Biochemist: The surface this antibody Fv covers spans strands, helices and loops of its target, a PadR N-terminal domain-containing transcription regulator.

Target: MEDKLLRKLFLGFIQIHILHHAKEHPIFGAWMLEELREHGYTISPGTLYPILHSMENDGLLNKEDRNVAGKIRKYYTATEKGQDVLVEARKKAYELFKEIKD

Starting Fv: VH: EVQLVQSGAEVKKPGESLKISCKGSGYTFTFFFIGWVRQMPGKGLEWMGYIFPGYGKTRYSEKFKVQVTISADKSISTAYLQWSSLKASDTAMYYCARAWTASNGNIVFDVWGQGTLVTVSS VL: DIVMTQTPLSLSVTPGQPASISCRSSQSLQNSKGDTFLHWYLQKPGQSPQLLIYEASNRDSGVPDRFSGSGSGTDFTLKISRVEAEDVGVYYCMQSRHFPYTFGQGTKVEIK

Co-folded model of the target and the binder:
Amino acid sequence: MEDKLLRKLFLGFIQIHILHHAKEHPIFGAWMLEELREHGYTISPGTLYPILHSMENDGLLNKEDRNVAGKIRKYYTATEKGQDVLVEARKKAYELFKEIKD
Amino acid sequence: EVQLVQSGAEVKKPGESLKISCKGSGYTFTFFFIGWVRQMPGKGLEWMGYIFPGYGKTRYSEKFKVQVTISADKSISTAYLQWSSLKASDTAMYYCARAWTASNGNIVFDVWGQGTLVTVSS
Amino acid sequence: DIVMTQTPLSLSVTPGQPASISCRSSQSLQNSKGDTFLHWYLQKPGQSPQLLIYEASNRDSGVPDRFSGSGSGTDFTLKISRVEAEDVGVYYCMQSRHFPYTFGQGTKVEIK
């Protein structure tokens, strides 16, 4: 029960992390897994890659395939819509933290 | 074909302003960085800074931070290097280069422009 | 800034003979995950630099297999197994581990 709420919240936080990094440079799945680990998240490729795909379908990310050393790698960047969503998410996250700190 | 085409050579006097350009074609401009490199006559290569045109974020080497401005206009796939007040010591060849992101955010500069020679003399 | 030191600064090579260029950095060019932030460029006479090797050992597309890169930590090597006339120019190592990115001094390779 308790981890159901935390999982929903963490998946939301992960999407904010994705938008943050994808606005600053192109990202790819393996890179994002490692970055999330450094922030204390453990997420599988089987969970992260559908999130990236869903965010692309929602118009938050652009995707471009690139052949890297003989393998196809999917690169993502934040769209203008994705950047706007990040601005709103950052504002709400700051307001929430101020409300609930202690 | 992926290309970076730079603006032509410039002959300037100290104190004048200058803006040189780097136009990308054959690729999605907002998926790559554009960096600027200086090569003084007979010397090696020096990084000046770079821009990610999708967001417009820039980063400068401390040596060049006050000296130049890096910008981009993504609507025309063009990056710029700009001086407000040139010095004779700015005489050099200037290259733009695009970069893609390799493993763990490693930035790899794979395509270079032809260079823009800037000559600053009294 | 990370200092990149190349040796030798100049090479004169008989055609068909091997060449080896060393690059040493003042700090490790590897992160905790083992990624390597060392790249090799060639600037042929009168031309722009061109990428040869990225991440120490990966040849860029179209680079002949006589070029190879190796090394880790602070010590890296570019080897040309058989030097050809088209290989003349100045070779640079470059690090992208810590900004500002820095180049070695260059190694001029000539045919004698």

Structural biologist: VH makes most of the contacts, from the target's Lys23 to Pro26 stretch across to its strands carrying Glu64, Arg66 and Tyr75. Numbering is sequential along each chain; binder residues carry VH or VL, and the rest are the target's. Nothing here is measured: every structure and effect is predicted.

Biochemist: Is VH phenylalanine 32 to tyrosine deleterious to binding?

Structural biologist: No, it is predicted to be advantageous. In CDR-H1, phenylalanine only grazes Glu64 and Arg66. Tyrosine rests against Glu64 and hydrogen-bonds to it, so a hydroxyl seems to suit this charged patch. This mutant becomes the baseline, the best design so far, on which further swaps are made.

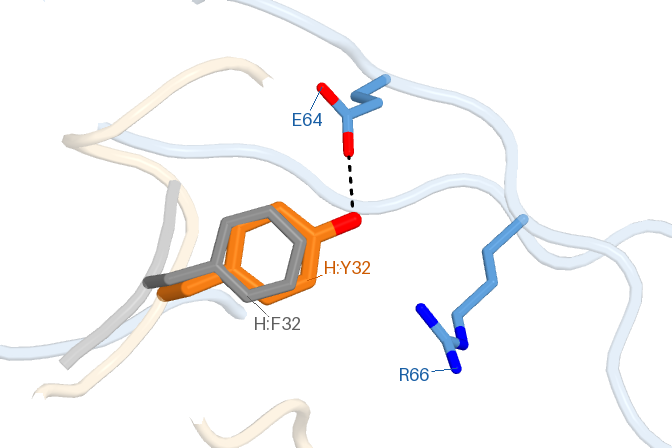
VH phenylalanine 32 (gray) to tyrosine (orange), with target Glu64 and Arg66 in blue. Only one of the repeated predictions is pictured each time, with dashes for its possible hydrogen bonds; some don't hold up in repeat predictions, and the text doesn't count them.

Biochemist: Is binding impaired by VH threonine 101 to tyrosine?

Structural biologist: Not at all; predicted binding is enhanced, and the swap is kept. This CDR-H3 position retains its backbone hydrogen bond to Tyr75, while the ring adds packing against His25, Pro26 and Trp31 and a hydrogen bond to Trp31. It probably fills space that threonine cannot reach.

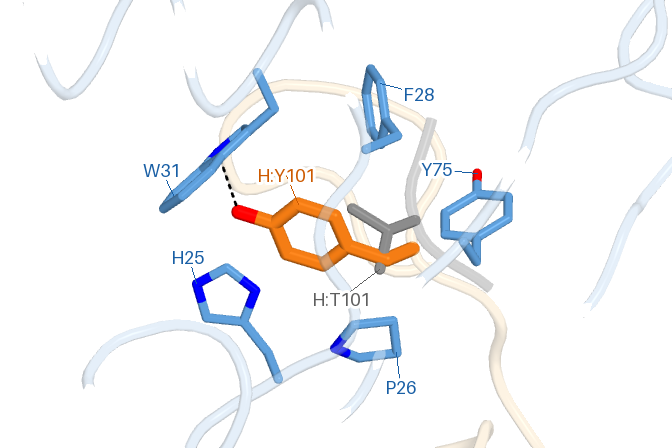
VH threonine 101 to tyrosine, with target His25, Pro26, Trp31 and Tyr75.

Biochemist: True or false: VH phenylalanine 52 to arginine makes a weaker binder.

Structural biologist: True, it is predicted to be weaker, so phenylalanine stays. That CDR-H2 ring lies across Lys23, Glu24, His25 and Pro26, whereas arginine merely brushes Glu24. A complementary charge apparently cannot replace broad packing.

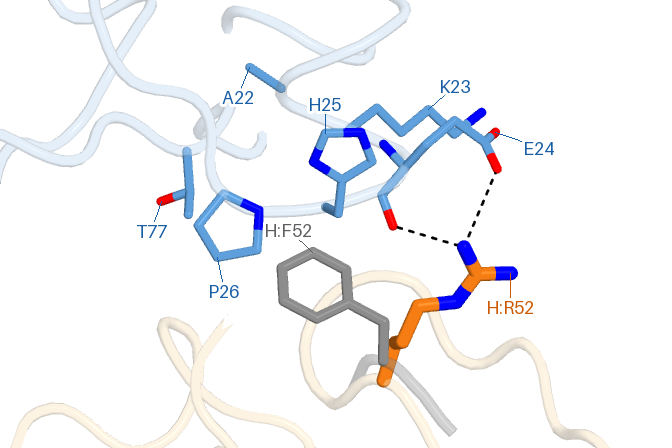
VH phenylalanine 52 to arginine, with target Lys23 through Pro26.

Biochemist: Does VH aspartate 110 to alanine improve binding?

Structural biologist: No, computed binding is far worse, and the baseline stands. The CDR-H3 aspartate forms a salt bridge with Arg66, while short, uncharged alanine makes no lasting contact. VH Tyr101 also loses its hold on Trp31.

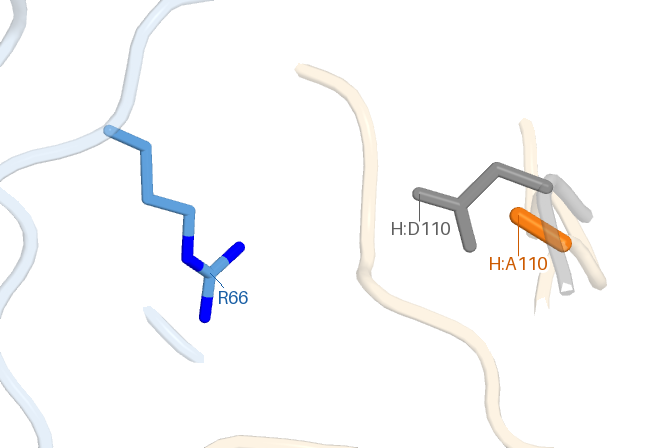
VH aspartate 110 to alanine, with target Arg66.

Biochemist: Is VH phenylalanine 31 to serine likely to strengthen binding?

Structural biologist: No, it is expected to weaken it greatly, and is dropped. This CDR-H1 ring covers two strands, Asn62 to Glu64 and Tyr75 to Thr77. Serine only skims the area, presumably too small to bury it, and new contacts elsewhere do not compensate.

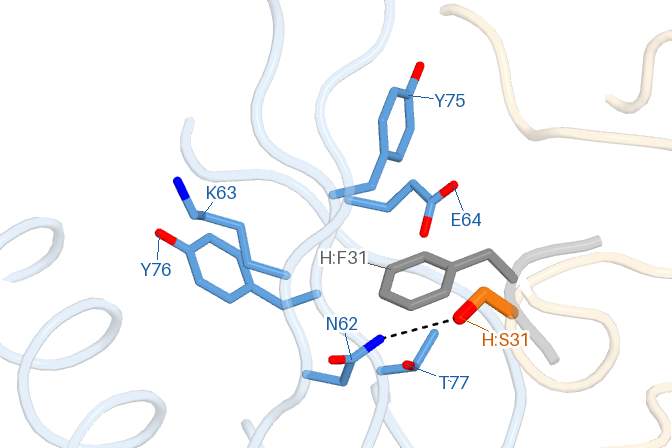
VH phenylalanine 31 to serine, with target Asn62 through Glu64 and Tyr75 through Thr77.

Biochemist: Does the VL tyrosine 54 to valine mutant show enhanced affinity over the baseline?

Structural biologist: No, predicted affinity is sharply diminished, so tyrosine stays. This framework residue has only a glancing contact with Ala69. Valine loses it, and the hydrogen bond from VH Tyr101 to Trp31 goes too. These small changes hardly explain so large a drop.

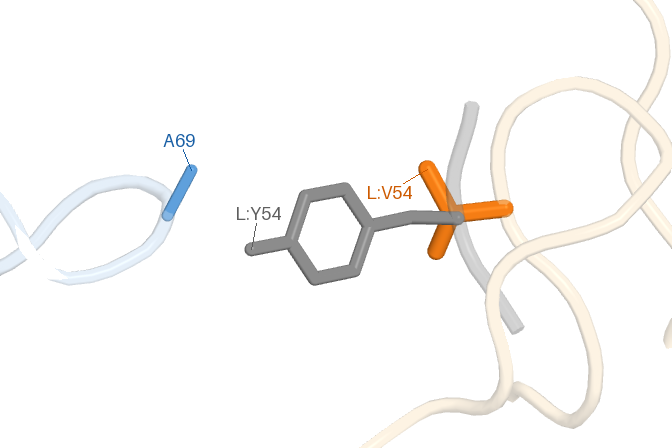
VL tyrosine 54 to valine, with target Ala69.

Biochemist: Is it deleterious to combine VH tyrosine 32 to glutamine, VH tryptophan 100 to glutamine and VL tyrosine 54 to phenylalanine?

Structural biologist: Yes, severely so in the prediction, and none is kept. In the baseline, VH Tyr32 hydrogen-bonds to Glu64 and Arg66, VH Trp100 in CDR-H3 leans on Arg66 and Val68, and VL Tyr54 grazes Ala69. Losing two rings may matter, but the mutant cannot be placed reliably on the target, and no single swap can be blamed.

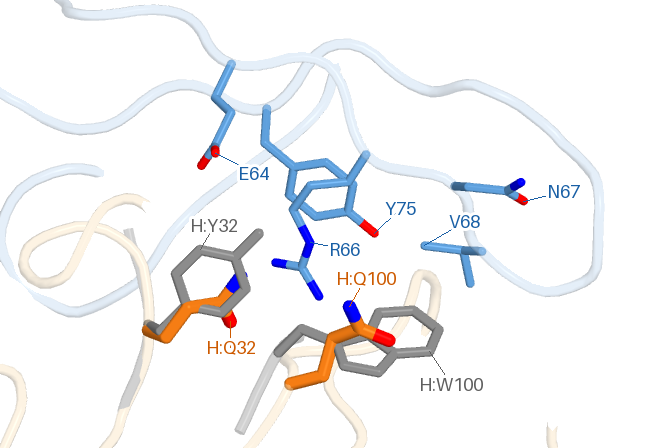
VH tryptophan 100 to glutamine and tyrosine 32 to glutamine, with target Glu64, Arg66 and Val68.

Biochemist: Is binding impaired by VH phenylalanine 33 to histidine, phenylalanine 52 to glutamine and tyrosine 101 to isoleucine together?

Structural biologist: Yes, modelled binding is badly impaired, and the baseline holds. The original rings, one from each VH CDR, converge on His25 and Pro26. Dismantling that cluster is a plausible cause, although there is no trustworthy model of the new contacts.

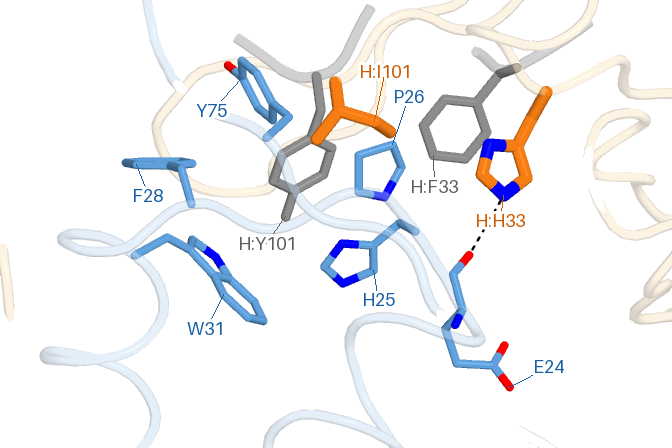
VH tyrosine 101 to isoleucine and phenylalanine 33 to histidine, with target His25, Pro26 and Trp31.

Biochemist: True or false: VH tyrosine 32 to valine weakens binding.

Structural biologist: True, predicted binding is much weaker, so tyrosine remains. Its hydrogen bonds to Glu64 and Arg66 vanish, and valine finds no stable contact. Since phenylalanine also trails tyrosine, both reach and a polar tip seem useful.

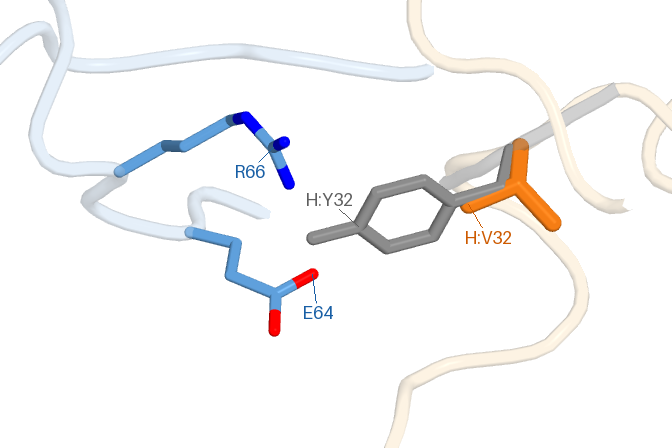
VH tyrosine 32 to valine, with target Glu64 and Arg66.

Biochemist: Does VH glycine 54 to asparagine improve binding?

Structural biologist: Yes, by a large predicted margin, and it joins the baseline. Glycine in CDR-H2 scarcely meets Gln83, whereas asparagine hydrogen-bonds to the backbone of Ala78. Its amide probably anchors the loop where there was no side chain.

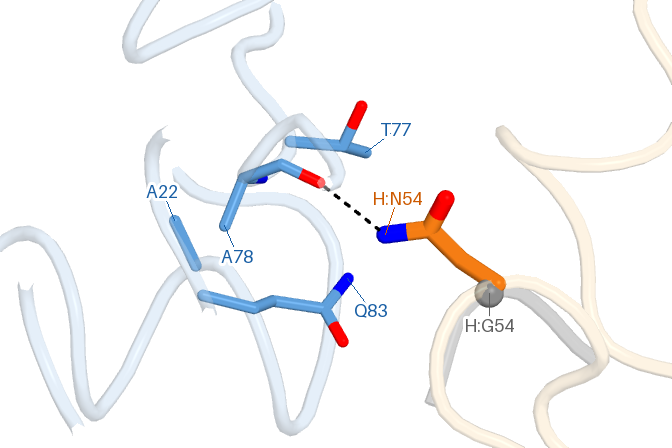
VH glycine 54 to asparagine, with target Ala78 and Gln83.

Biochemist: Is VH tyrosine 101 to histidine likely to strengthen binding?

Structural biologist: No, it is expected to weaken it considerably, so tyrosine stays. Histidine keeps the backbone bond to Tyr75, contacts Phe28 and Trp31, and bonds to the Pro26 backbone. It gives up packing on His25 and Pro26 and the hydrogen bond to Trp31, suggesting that the larger ring fits better.

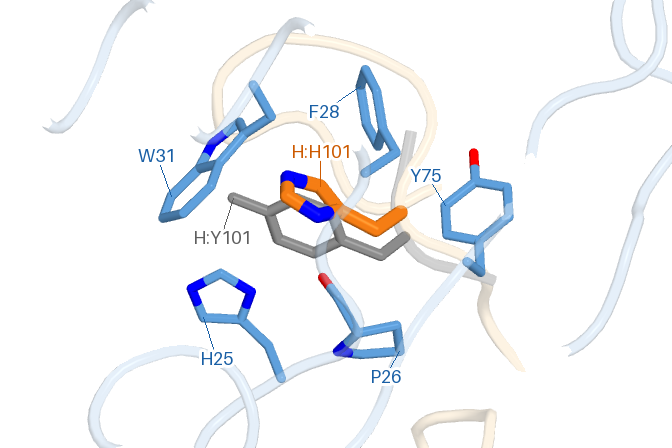
VH tyrosine 101 to histidine, with target His25, Pro26, Phe28 and Trp31.

Biochemist: Does VH aspartate 110 to alanine enhance affinity now that the baseline has VH Asn54?

Structural biologist: No, computed affinity is again greatly diminished, and aspartate is retained. The Arg66 salt bridge disappears, VH Trp100 leaves Val68, and VH Tyr101 leaves Trp31. The aspartate may also help position CDR-H3.

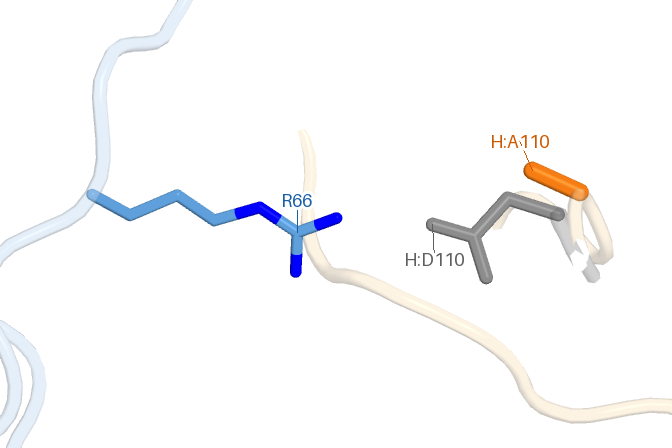
VH aspartate 110 to alanine, beside target Arg66.

Biochemist: Is the combination of VH lysine 57 to glutamine, alanine 102 to isoleucine and serine 103 to alanine deleterious?

Structural biologist: No, it is predicted to be advantageous, and all three carry forward. In CDR-H2, VH Gln57 trades a salt bridge with Glu24 for a hydrogen bond to its backbone. In CDR-H3, VH Ile102 keeps a backbone bond to Arg73 and adds one to Tyr75, while VH Ala103 settles against Phe28, which serine hardly reaches. VH Trp100 gains a bond to Tyr75, though VH Tyr101 loses its bond to Trp31. The loop may sit more snugly, but no swap can be credited alone.

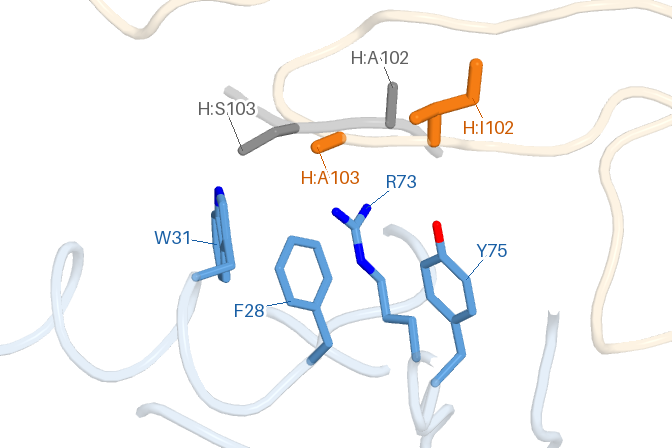
VH alanine 102 to isoleucine and serine 103 to alanine, with target Phe28, Arg73 and Tyr75.

Biochemist: Is binding impaired by VH tryptophan 100 to phenylalanine, tyrosine 101 to histidine and alanine 103 to glutamate?

Structural biologist: Yes, heavily in the prediction, so the baseline is unchanged. VH Phe100 still lies against Arg66 and Val68 but lacks the hydrogen bond to Tyr75, and VH His101 loses Pro26. A new salt bridge from VH Glu103 to Arg73 does not rescue the mutant. Histidine is a suspect, given its result alone, but the others may contribute.

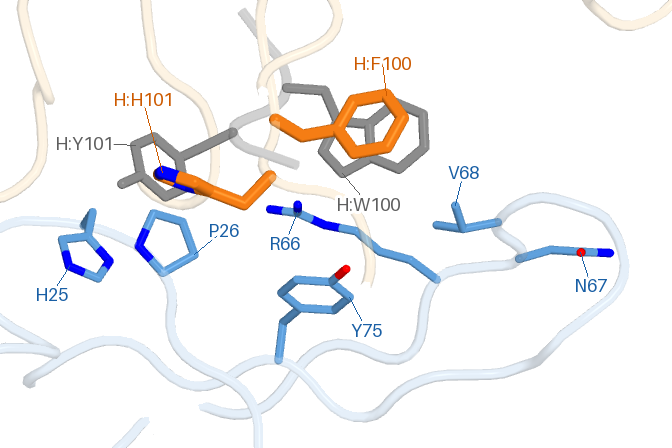
VH tyrosine 101 to histidine and tryptophan 100 to phenylalanine, with target His25, Pro26, Arg66 and Tyr75.

Biochemist: True or false: VH phenylalanine 52 to tyrosine, asparagine 54 to threonine and tryptophan 100 to glutamine together make a weaker binder.

Structural biologist: True, it is modelled as weaker and is set aside. VH Tyr52 preserves the packing and adds a hydrogen bond to Thr77. However, VH Thr54 loses the Ala78 bond, VH Gln100 only brushes Arg66, and the VH Asp110 salt bridge breaks. Together, the losses seem to outweigh the gains.

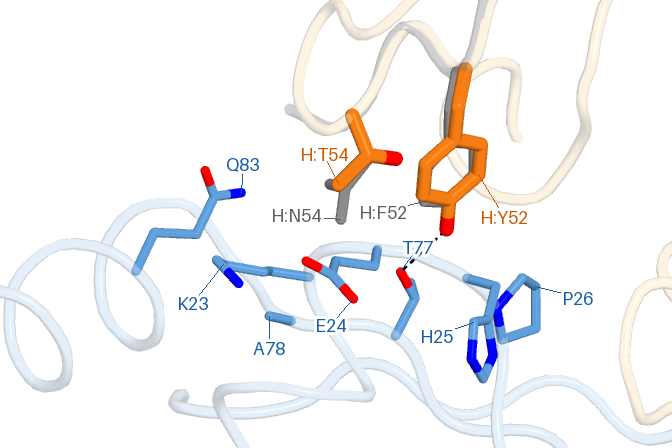
VH phenylalanine 52 to tyrosine and asparagine 54 to threonine, with target His25, Thr77, Ala78 and Gln83.

Biochemist: Does VH tyrosine 55 to phenylalanine improve binding?

Structural biologist: No, predicted binding is far worse, so tyrosine stays. This CDR-H2 ring extends its packing from Lys23 to include Ala78, Glu80 and Gln83. Yet VH Asn54 loses its backbone bond to Gln83, and VH Gln57 its bond to the Glu24 backbone. Removing the hydroxyl may shift the loop at its neighbours' expense.

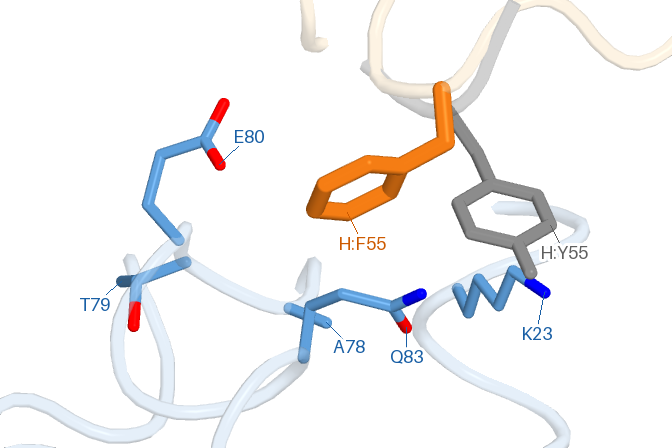
VH tyrosine 55 to phenylalanine, with target Lys23, Ala78, Glu80 and Gln83.

Biochemist: Which design comes out best overall?

Structural biologist: The one carrying VH Tyr32, Asn54, Gln57, Tyr101, Ile102 and Ala103. It is predicted to bind far better than the start, with a confidently modelled interface.

Its sequence: VH: EVQLVQSGAEVKKPGESLKISCKGSGYTFTFYFIGWVRQMPGKGLEWMGYIFPNYGQTRYSEKFKVQVTISADKSISTAYLQWSSLKASDTAMYYCARAWYIANGNIVFDVWGQGTLVTVSS VL: DIVMTQTPLSLSVTPGQPASISCRSSQSLQNSKGDTFLHWYLQKPGQSPQLLIYEASNRDSGVPDRFSGSGSGTDFTLKISRVEAEDVGVYYCMQSRHFPYTFGQGTKVEIK

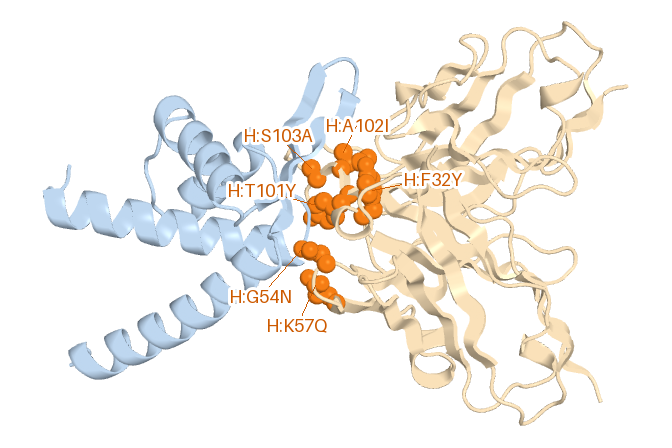
The whole final complex, with the target pale blue, the binder pale orange and side chains that differ from the start as orange spheres.

Biochemist: What does this target want from a binder?

Structural biologist: The predictions favor aromatic coverage: VH Phe31 across the strands, VH Phe52 and Tyr101 around the target's His25 and Pro26, and probably VH Phe33 and Trp100, which change only in combinations. They also favor well-placed polar groups, with VH Tyr32 reaching Glu64 and Arg66, VH Asp110 pairing with Arg66, and VH Asn54 meeting the Ala78 backbone. VH Gln57, Ile102 and Ala103 are supported as a set.

The tyrosines at VH 55 and VL 54 are worth keeping despite their modest contacts. The predictions argue against shrinking the central rings, removing the acid opposite Arg66, or assuming that extra packing makes up for lost hydrogen bonds.